Antibody replacements against a Cellvibrio DUF4214 protein

The target is a DUF4214 domain-containing protein from Cellvibrio, possibly a single domain of it. Its site is mostly helical, with adjoining loops, and mixes nonpolar and charged side chains.

Target sequence: MPDSSGHPAQHQPKLLPVVRRVIQQLDALFIDCAGTSEAPWLADTYRYWLAGGRTGPSGLRHYVQALGAQLSTPEPRATFMQQAERVLIHLQSGYAN

Starting antibody Fv: VH: QVQLVQSGAEVKKPGSSVKVSCKASGGDIDVFSLSWVRQAPGQGLEWMGWIYAMSEKTNYAQKFQGRVIITADESSNTAYMELNSLKSEDTAVYYCAKPADTIPQPGQKSSTVYFDIWGQGTMVTVSS VL: DIVLTQTPLSLPVSLGDQASISCRSSQSLLDSNGNTVLHWYLQKPGQSPKLLIYKVSNRFSGVPDRFSGSGSGTDFTLKISRVEAEDLGVYFCSQSLNYNSITFGAGTKLELK

Structure prediction before any mutation:
């Protein structure tokens, strides 16, 4: 049953389209850095982040941290964190592509 | 609580294709991956592949690579499995299944997959 | 692919009996996180498979404590301490060491004598 504020009272709130697109970019970066295609693992991470409740654009740094925490090897983690930061900065400043 | 409801039984001729649907309710298809598993009559279970709709990622068992296409439509909360170039050996019940939710732990490289929710199954019969 | 060999393929029992089902893996199922990724499912006649036990010995929610799992490395056992009519069906072991090659045993049919 939806609440009176117009937000669905469902299991998972709908993401803003821009947040969804950035999540997809971050997942792709993570897969590249991790060298794996274990999507059930990504789904668990995404669901955990949703439960944290900060699912607007400002919450994307928490998602980056959640993905990075899953990389136990320092070099892939550092590469992921650096590239993910560039995605977030590019989003904030607007971008040509 | 998530539920998975599949499309009805189908009878197909060899060489044709089949597309089975799996509609999720009680949860958004974007928050979990979905696998397809089949079972020939009197036989065991055979994993075919998975999709994670949020990331638009799929992966297929080597046996089915090139013949199976797994897709999802987030607007209808439905996943699909299409199997091409059907043979009589493809006669089976086809299941969609969801892995149990797990809590990611720091430093973990992967989640353990075991299926806690299954669709009711779709019988596909391939005969001439 | 990792081959899972179940024995016996058919297990006739009387209600109240103990039952023991074996699953042997062609290689170790210990993953890099320290988990042994061997799971058990029950498929009752005309139904979808249902999860019983995950990671060797963990009973899934709602599964009675008469079901227990044990084993390590390559050798695993499912035990039922007192078989009830609702336990009849086919038991499958499954491994998930690699998400890209999940496999199942051929099944063990638990049936009345």
């Amino acid at each position: 049953m939806p609440d009176s504020s117009g937000h669905p009272a469902q299991h998972q709130p709908k993401l803003l389209p821009v947040v969804r697109r950035v999540i997809q970019q971050l997942d792709a970066l993570f897969i590249d850095c991790a060298g794996t295609s274990e999507a059930p693992w990504l789904a668990d991470t995404y669901r955990y982040w949703l439960a944290g409740g900060r699912t607007g654009p400002s919450g994307l740094r928490h998602y980056v941290q959640a993905l990075g925490a899953q990389l136990s090897t320092p070099e892939p983690r550092a590469t992921f964190m650096q590239q993910a930061e560039r995605v977030l900065i590019h989003l904030q400043s607007g971008y040509a592509n | 609580q998530v539920q998975l409801v599949q499309s009805g039984a189908e009878v197909k001729k060899p060489g044709s294709s089949v597309k089975v649907s799996c509609k999720a309710s009680g949860g958004d298809i974007d928050v979990f991956s979905l696998s397809w598993v089949r079972q020939a009559p009197g036989q065991g279970l055979e994993w075919m592949g998975w999709i994670y709709a949020m990331s638009e990622k799929t992966n297929y068992a080597q046996k089915f690579q090139g013949r199976v296409i797994i897709t999802a439509d987030e607007s209808s909360n439905t996943a699909y499995m299409e199997l091409n170039s059907l043979k009589s050996e493809d006669t089976a019940v086809y299941y969609c299944a969801k892995p149990a939710d797990t809590i990611p732990q720091p430093g973990q490289k992967s989640s353990t997959v075991y299926f806690d929710i299954w669709g009711q199954g779709t019988m596909v019969t391939v005969s001439s | 692919d990792i081959v899972l060999t179940q024995t016996p393929l058919s297990l006739p029992v009387s209600l109240g009996d103990q039952a023991s089902i074996s699953c042997r893996s062609s290689q170790s199922l210990l993953d890099s996180n320290g988990n042994t990724v061997l799971h058990w499912y029950l498929q009752k006649p005309g139904q979808s498979p249902k999860l019983l036990i995950y990671k060797v010995s963990n009973r899934f929610s709602g599964v009675p404590d008469r079901f227990s799992g044990s084993g390590s490395g390559t050798d695993f056992t499912l035990k039922i301490s007192r078989v009830e009519a609702e336990d009849l069906g086919v038991y499958f072991c499954s491994q998930s060491l690699n998400y890209n090659s999940i496999t199942f045993g051929a099944g063990t049919k638990l049936e009345l004598k």

Every structure and binding effect here is predicted by computation, and none is measured in a laboratory. Antibody residues carry HC (heavy chain) or LC (light chain), unprefixed residues are the target's, and numbering is sequential along each chain. Each mutant is built on and compared with the incumbent, the best design so far.

1. HC D30 forms a salt bridge with R20, and HC Y52 rests against A39, L42 and A43. What do HC D30->Y and HC Y52->W do together? Prediction: The mutant ranks far worse. No reliable pose emerges, so a lost charge pair and added bulk are only possible causes.

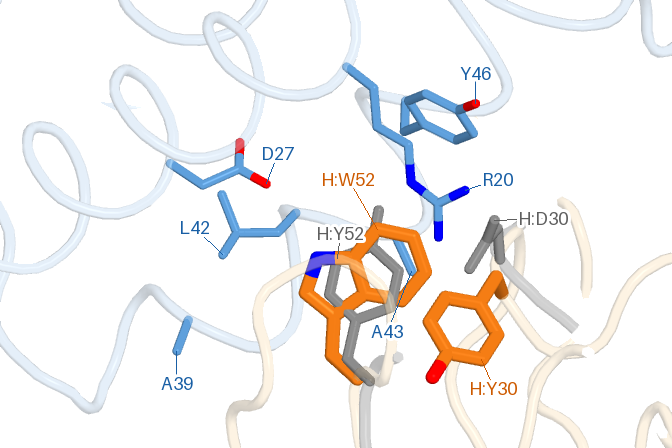
HC Y52->W and HC D30->Y, with old side chains gray, new ones orange and target residues, including R20, L42 and Y46, blue. Dashes in these pictures mark polar contacts in a single prediction; the text goes by what most predictions agree on, which may be fewer bonds.

2. HC M54 lies against R20, I23 and Y46, with a backbone hydrogen bond to Q24. How does HC M54->D fare? Prediction: It is expected to bind far more weakly. Its placement is uncertain, but a short, charged side chain probably cannot replace methionine's nonpolar packing, even near an arginine.

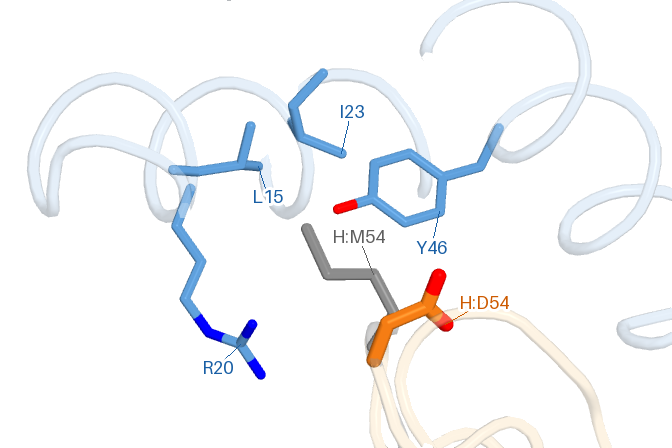
HC M54->D, overlaid on the incumbent's pose, near L15, R20, I23 and Y46.

3. HC Y52 touches A39, L42 and A43, while HC N59 has no lasting contact. What follows from HC Y52->W with HC N59->Q? Prediction: The pair ranks worse. Tryptophan additionally reaches Y46 and glutamine grazes S37, so the contacts do not explain the decline.

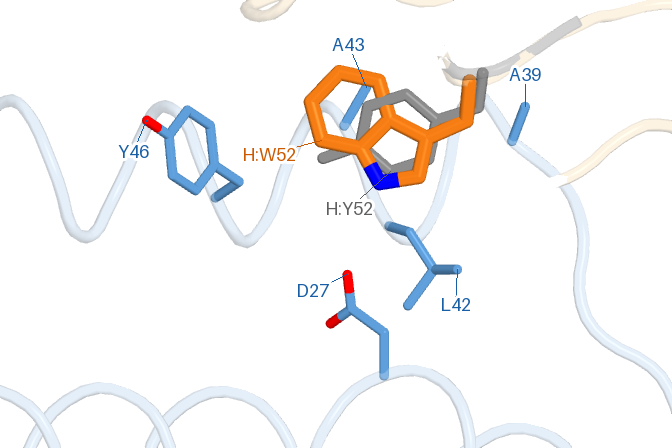
HC Y52->W near A39, L42, A43 and Y46.

4. HC S55 hydrogen-bonds to D27, and LC Y99 leans on P40. What happens with HC S55->P and LC Y99->H? Prediction: The combination is predicted to be strongly deleterious, and yields no dependable pose. Proline lacks serine's hydroxyl and may distort the loop, though histidine could also contribute.

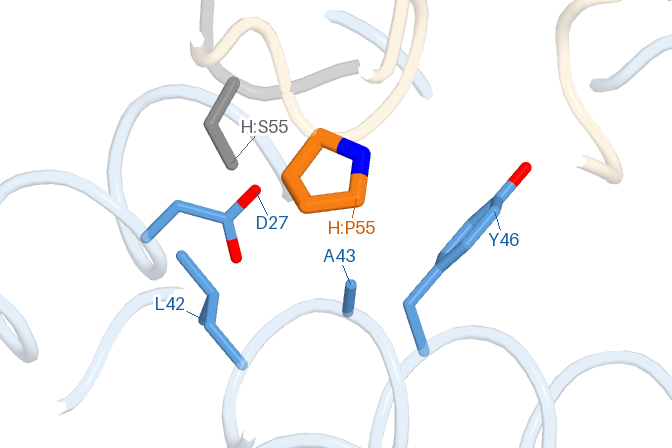
HC S55->P near D27, L42 and Y46.

5. With HC Y52 against A39, L42 and A43, and LC Y99 against P40, how do HC Y52->R and LC Y99->F compare? Prediction: They rank worse. Arginine adds Y46 and a salt bridge to D27, and phenylalanine adds E38. However, HC S55 loses its bond to D27 and HC V31 loses Y46, suggesting that arginine competes with its neighbours.

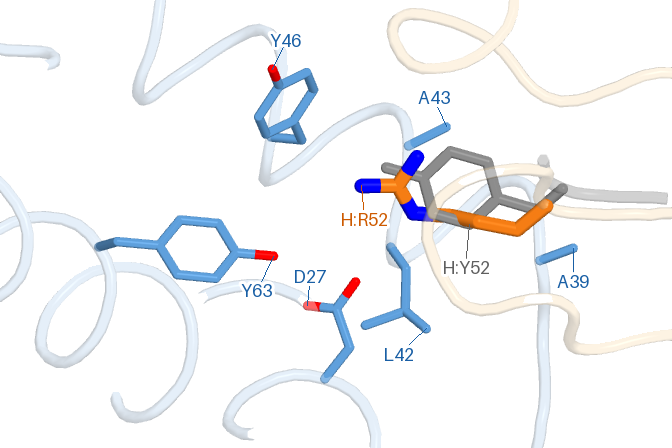
HC Y52->R near D27, L42 and Y46.

6. HC S33 only brushes P40 and A43, as HC P106 does A69. What is the effect of HC S33->I with HC P106->D? Prediction: The pair is predicted to be neutral. Isoleucine settles against A39 and P40, and aspartate against A69. Any packing gain may be offset by losing proline's rigidity.

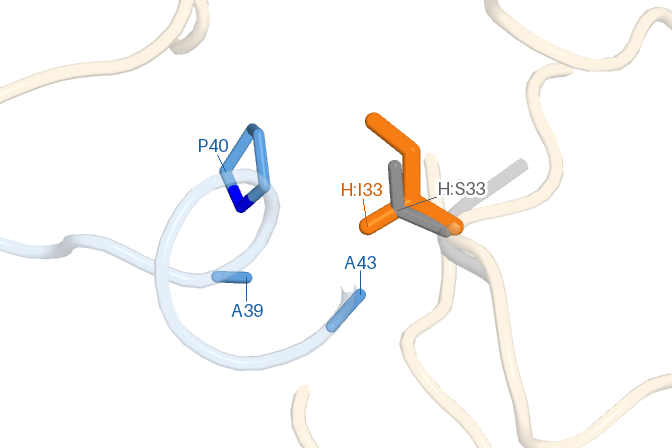
HC S33->I near A39, P40 and A43.

7. HC V31 contacts Y46 and makes a backbone hydrogen bond to R47, while HC Q108 skims W41 and Q70. What comes of HC V31->T and HC Q108->R? Prediction: The mutant ranks better and becomes the incumbent. Threonine keeps valine's contacts and adds packing against R47, while arginine lies against W41, whose aromatic ring can favor a cation. Either replacement could be responsible.

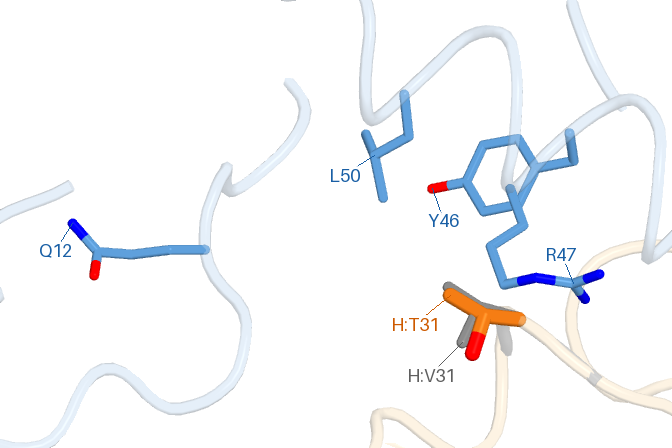
HC V31->T near Y46, R47 and L50.

8. HC T102 has backbone hydrogen bonds to D44 and R47, plus a side-chain bond to D44. How does HC T102->L rank? Prediction: About level with the incumbent, which stays. The backbone bonds survive and HC S110 gains one to W41, so the hydroxyl appears dispensable or compensated.

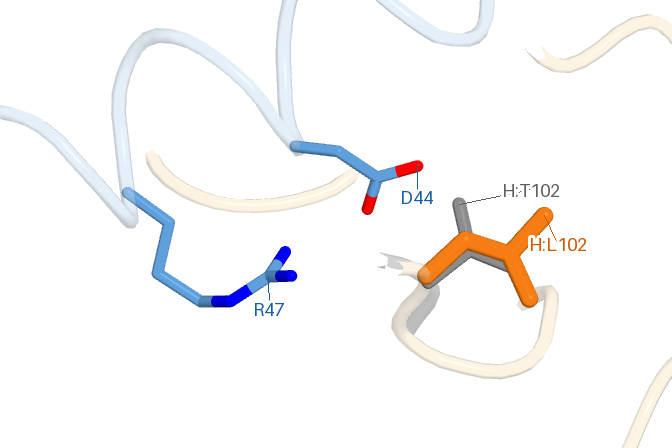
HC T102->L near D44 and R47.

9. HC F32 scarcely meets A43, and HC R108 rests on W41. What results from HC F32->H with HC R108->W? Prediction: The mutant is predicted to bind more weakly. Histidine contacts R47, and tryptophan meets W41 and Q70. Lost hydrogen bonds, from HC T102 to R47 and HC S111 to E38, may outweigh the new packing.

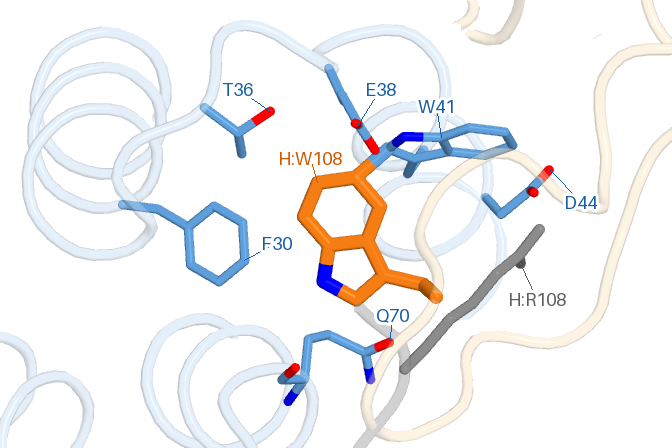
HC R108->W near E38, W41 and Q70.

10. HC K57 lies along I31, and HC T102 bonds to D44 and R47. What about HC K57->I with HC T102->Q? Prediction: The pair is predicted to be beneficial, and both are carried forward. Isoleucine only grazes I31 and L42, and glutamine keeps just the backbone bonds. These contacts leave the gain unexplained, although removing a charge beside nonpolar residues might help.

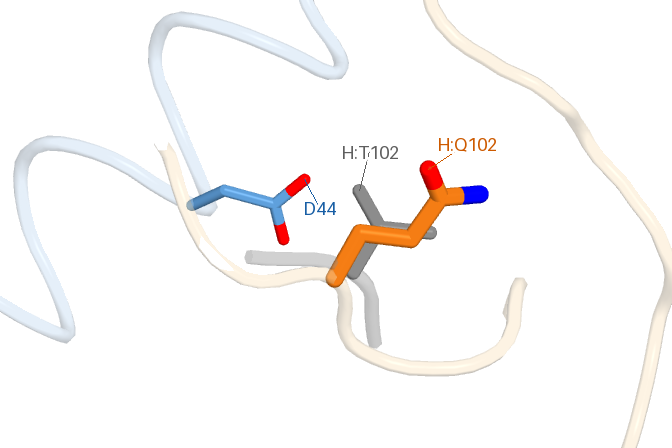
HC T102->Q near D44.

11. HC S33 now makes only faint contact with A43. What does HC S33->T do? Prediction: The mutant is predicted to bind more tightly and takes over as incumbent. Threonine sits against A39 and P40, and HC S111 regains a hydrogen bond to E38. The added methyl group plausibly fills a small nonpolar gap.

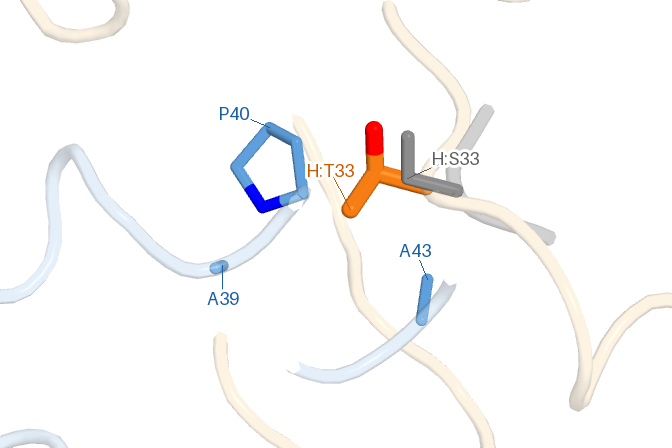
HC S33->T near A39, P40 and A43.

12. LC N100 hydrogen-bonds to T36 and nestles against S37. How does LC N100->K fare? Prediction: It ranks worse. Lysine loses the bond and hardly reaches S37, while HC W50 leaves T36 and HC R108 leaves W41. A short amide seems to fit this target loop better than a long cation.

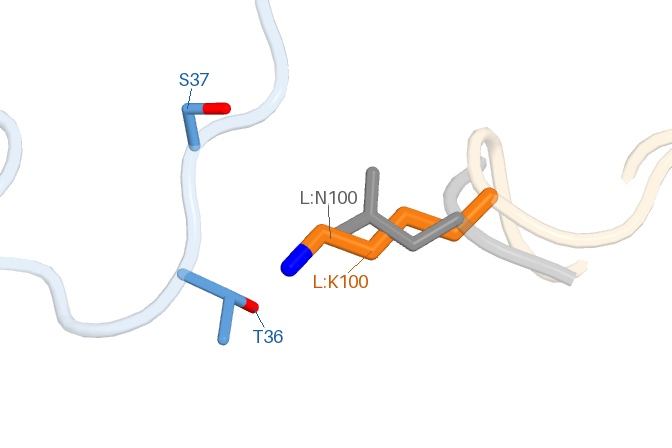
LC N100->K near T36 and S37.

13. HC T33 contacts A39 and P40, while HC S111 hydrogen-bonds to S37 and E38 and touches P40 and W41. What follows from HC T33->M and HC S111->F? Prediction: The pair is predicted to be deleterious. Methionine keeps threonine's partners, and phenylalanine meets P40, W41 and D44 without serine's hydrogen bonds. Their loss is a likely cause, though the replacements are not separated.

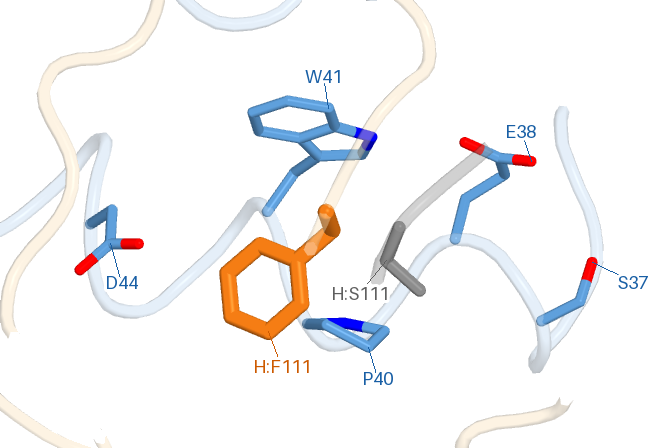
HC S111->F near S37, E38, P40 and W41.

14. HC D30 pairs with R20, and HC S55 bonds to D27. Where do HC D30->S and HC S55->D leave the design? Prediction: Modelled binding is weaker. The new serine merely brushes R20 and Y46, and the new aspartate sits close to D27. Both the missing salt bridge and repulsion between the acids could contribute.

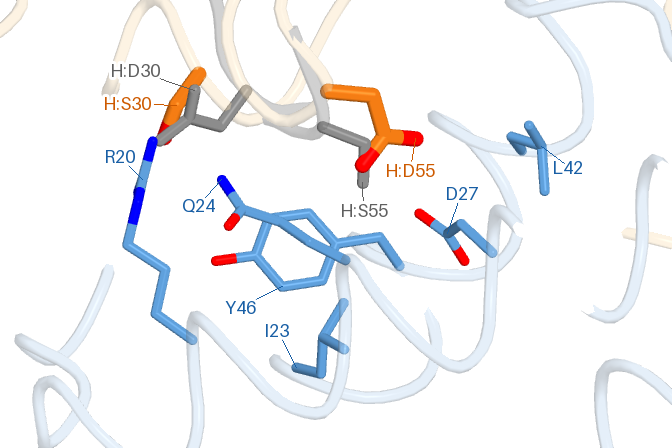
HC S55->D and HC D30->S near R20, D27 and Y46.

15. HC Y52 now touches L42 and A43, with HC S55 bonded to D27. How do HC Y52->F and HC S55->N compare? Prediction: The mutant ranks worse. Both new residues keep those contacts, but HC S111 loses its bonds to E38 and LC Y99 leaves S37, so the cost may be indirect.

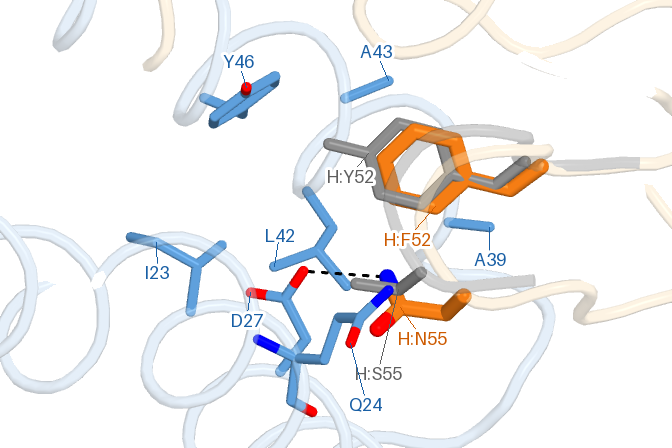
HC Y52->F and HC S55->N near D27, L42 and A43.

16. HC T31 contacts Y46 and R47, with a backbone bond to the latter, and HC I103 lies on Y48. What do HC T31->V and HC I103->E do? Prediction: The ranking is essentially unchanged, and the incumbent stays. Valine keeps the packing without the bond, and glutamate still meets Y48, perhaps through its methylene groups. Both positions look tolerant, unless opposing effects cancel.

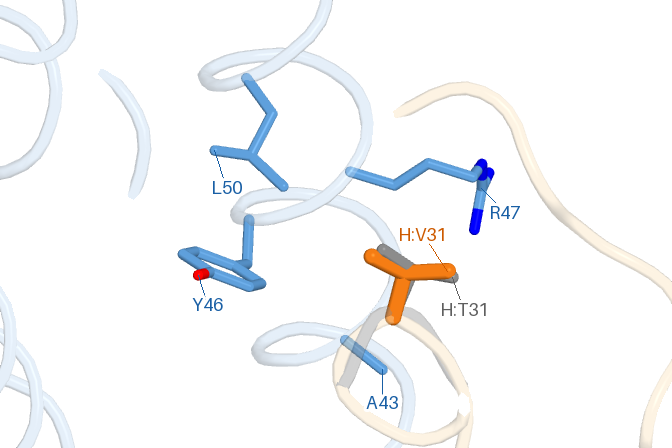
HC T31->V near Y46, R47 and L50.

The best design is mutant 11, which ranks far better than the start. It carries HC V31->T, HC S33->T, HC K57->I, HC T102->Q and HC Q108->R, and its interface is modelled with confidence.

Final sequence: VH: QVQLVQSGAEVKKPGSSVKVSCKASGGDIDTFTLSWVRQAPGQGLEWMGWIYAMSEITNYAQKFQGRVIITADESSNTAYMELNSLKSEDTAVYYCAKPADQIPQPGRKSSTVYFDIWGQGTMVTVSS VL: DIVLTQTPLSLPVSLGDQASISCRSSQSLLDSNGNTVLHWYLQKPGQSPKLLIYKVSNRFSGVPDRFSGSGSGTDFTLKISRVEAEDLGVYFCSQSLNYNSITFGAGTKLELK

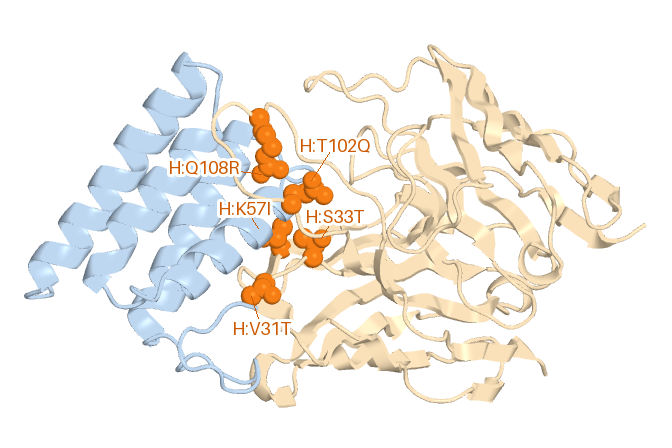
The whole final complex, with the target pale blue, the antibody pale orange and side chains that differ from the start as orange spheres.

For this target, the predictions favor nonpolar packing bordered by well-matched polar groups. Methionine at HC 54 covers I23 and Y46, tyrosine at HC 52 covers L42 and A43, and HC I103 and HC P104 meet Y48. Threonine at HC 33, the only gain traced to a single replacement, joins HC W50, HC V113 and LC Y99 around A39 and P40. Arginine at HC 108 beside W41 and isoleucine at HC 57 near I31 are favored only as members of pairs.

Among polar contacts, the predictions favor keeping acids opposite R20 and R47, as at HC D30 and HC D101. They also favor compact hydrogen-bonding residues: HC S55 for D27, HC S111 for S37 and E38, and LC N100 for T36. HC 102 accepts varied side chains while keeping its backbone bonds. The clearest things to avoid are aspartate at HC 54 and lysine at LC 100. Paired replacements also caution against replacing HC Y52, placing an acid opposite D27 or putting a bulky ring at HC 111.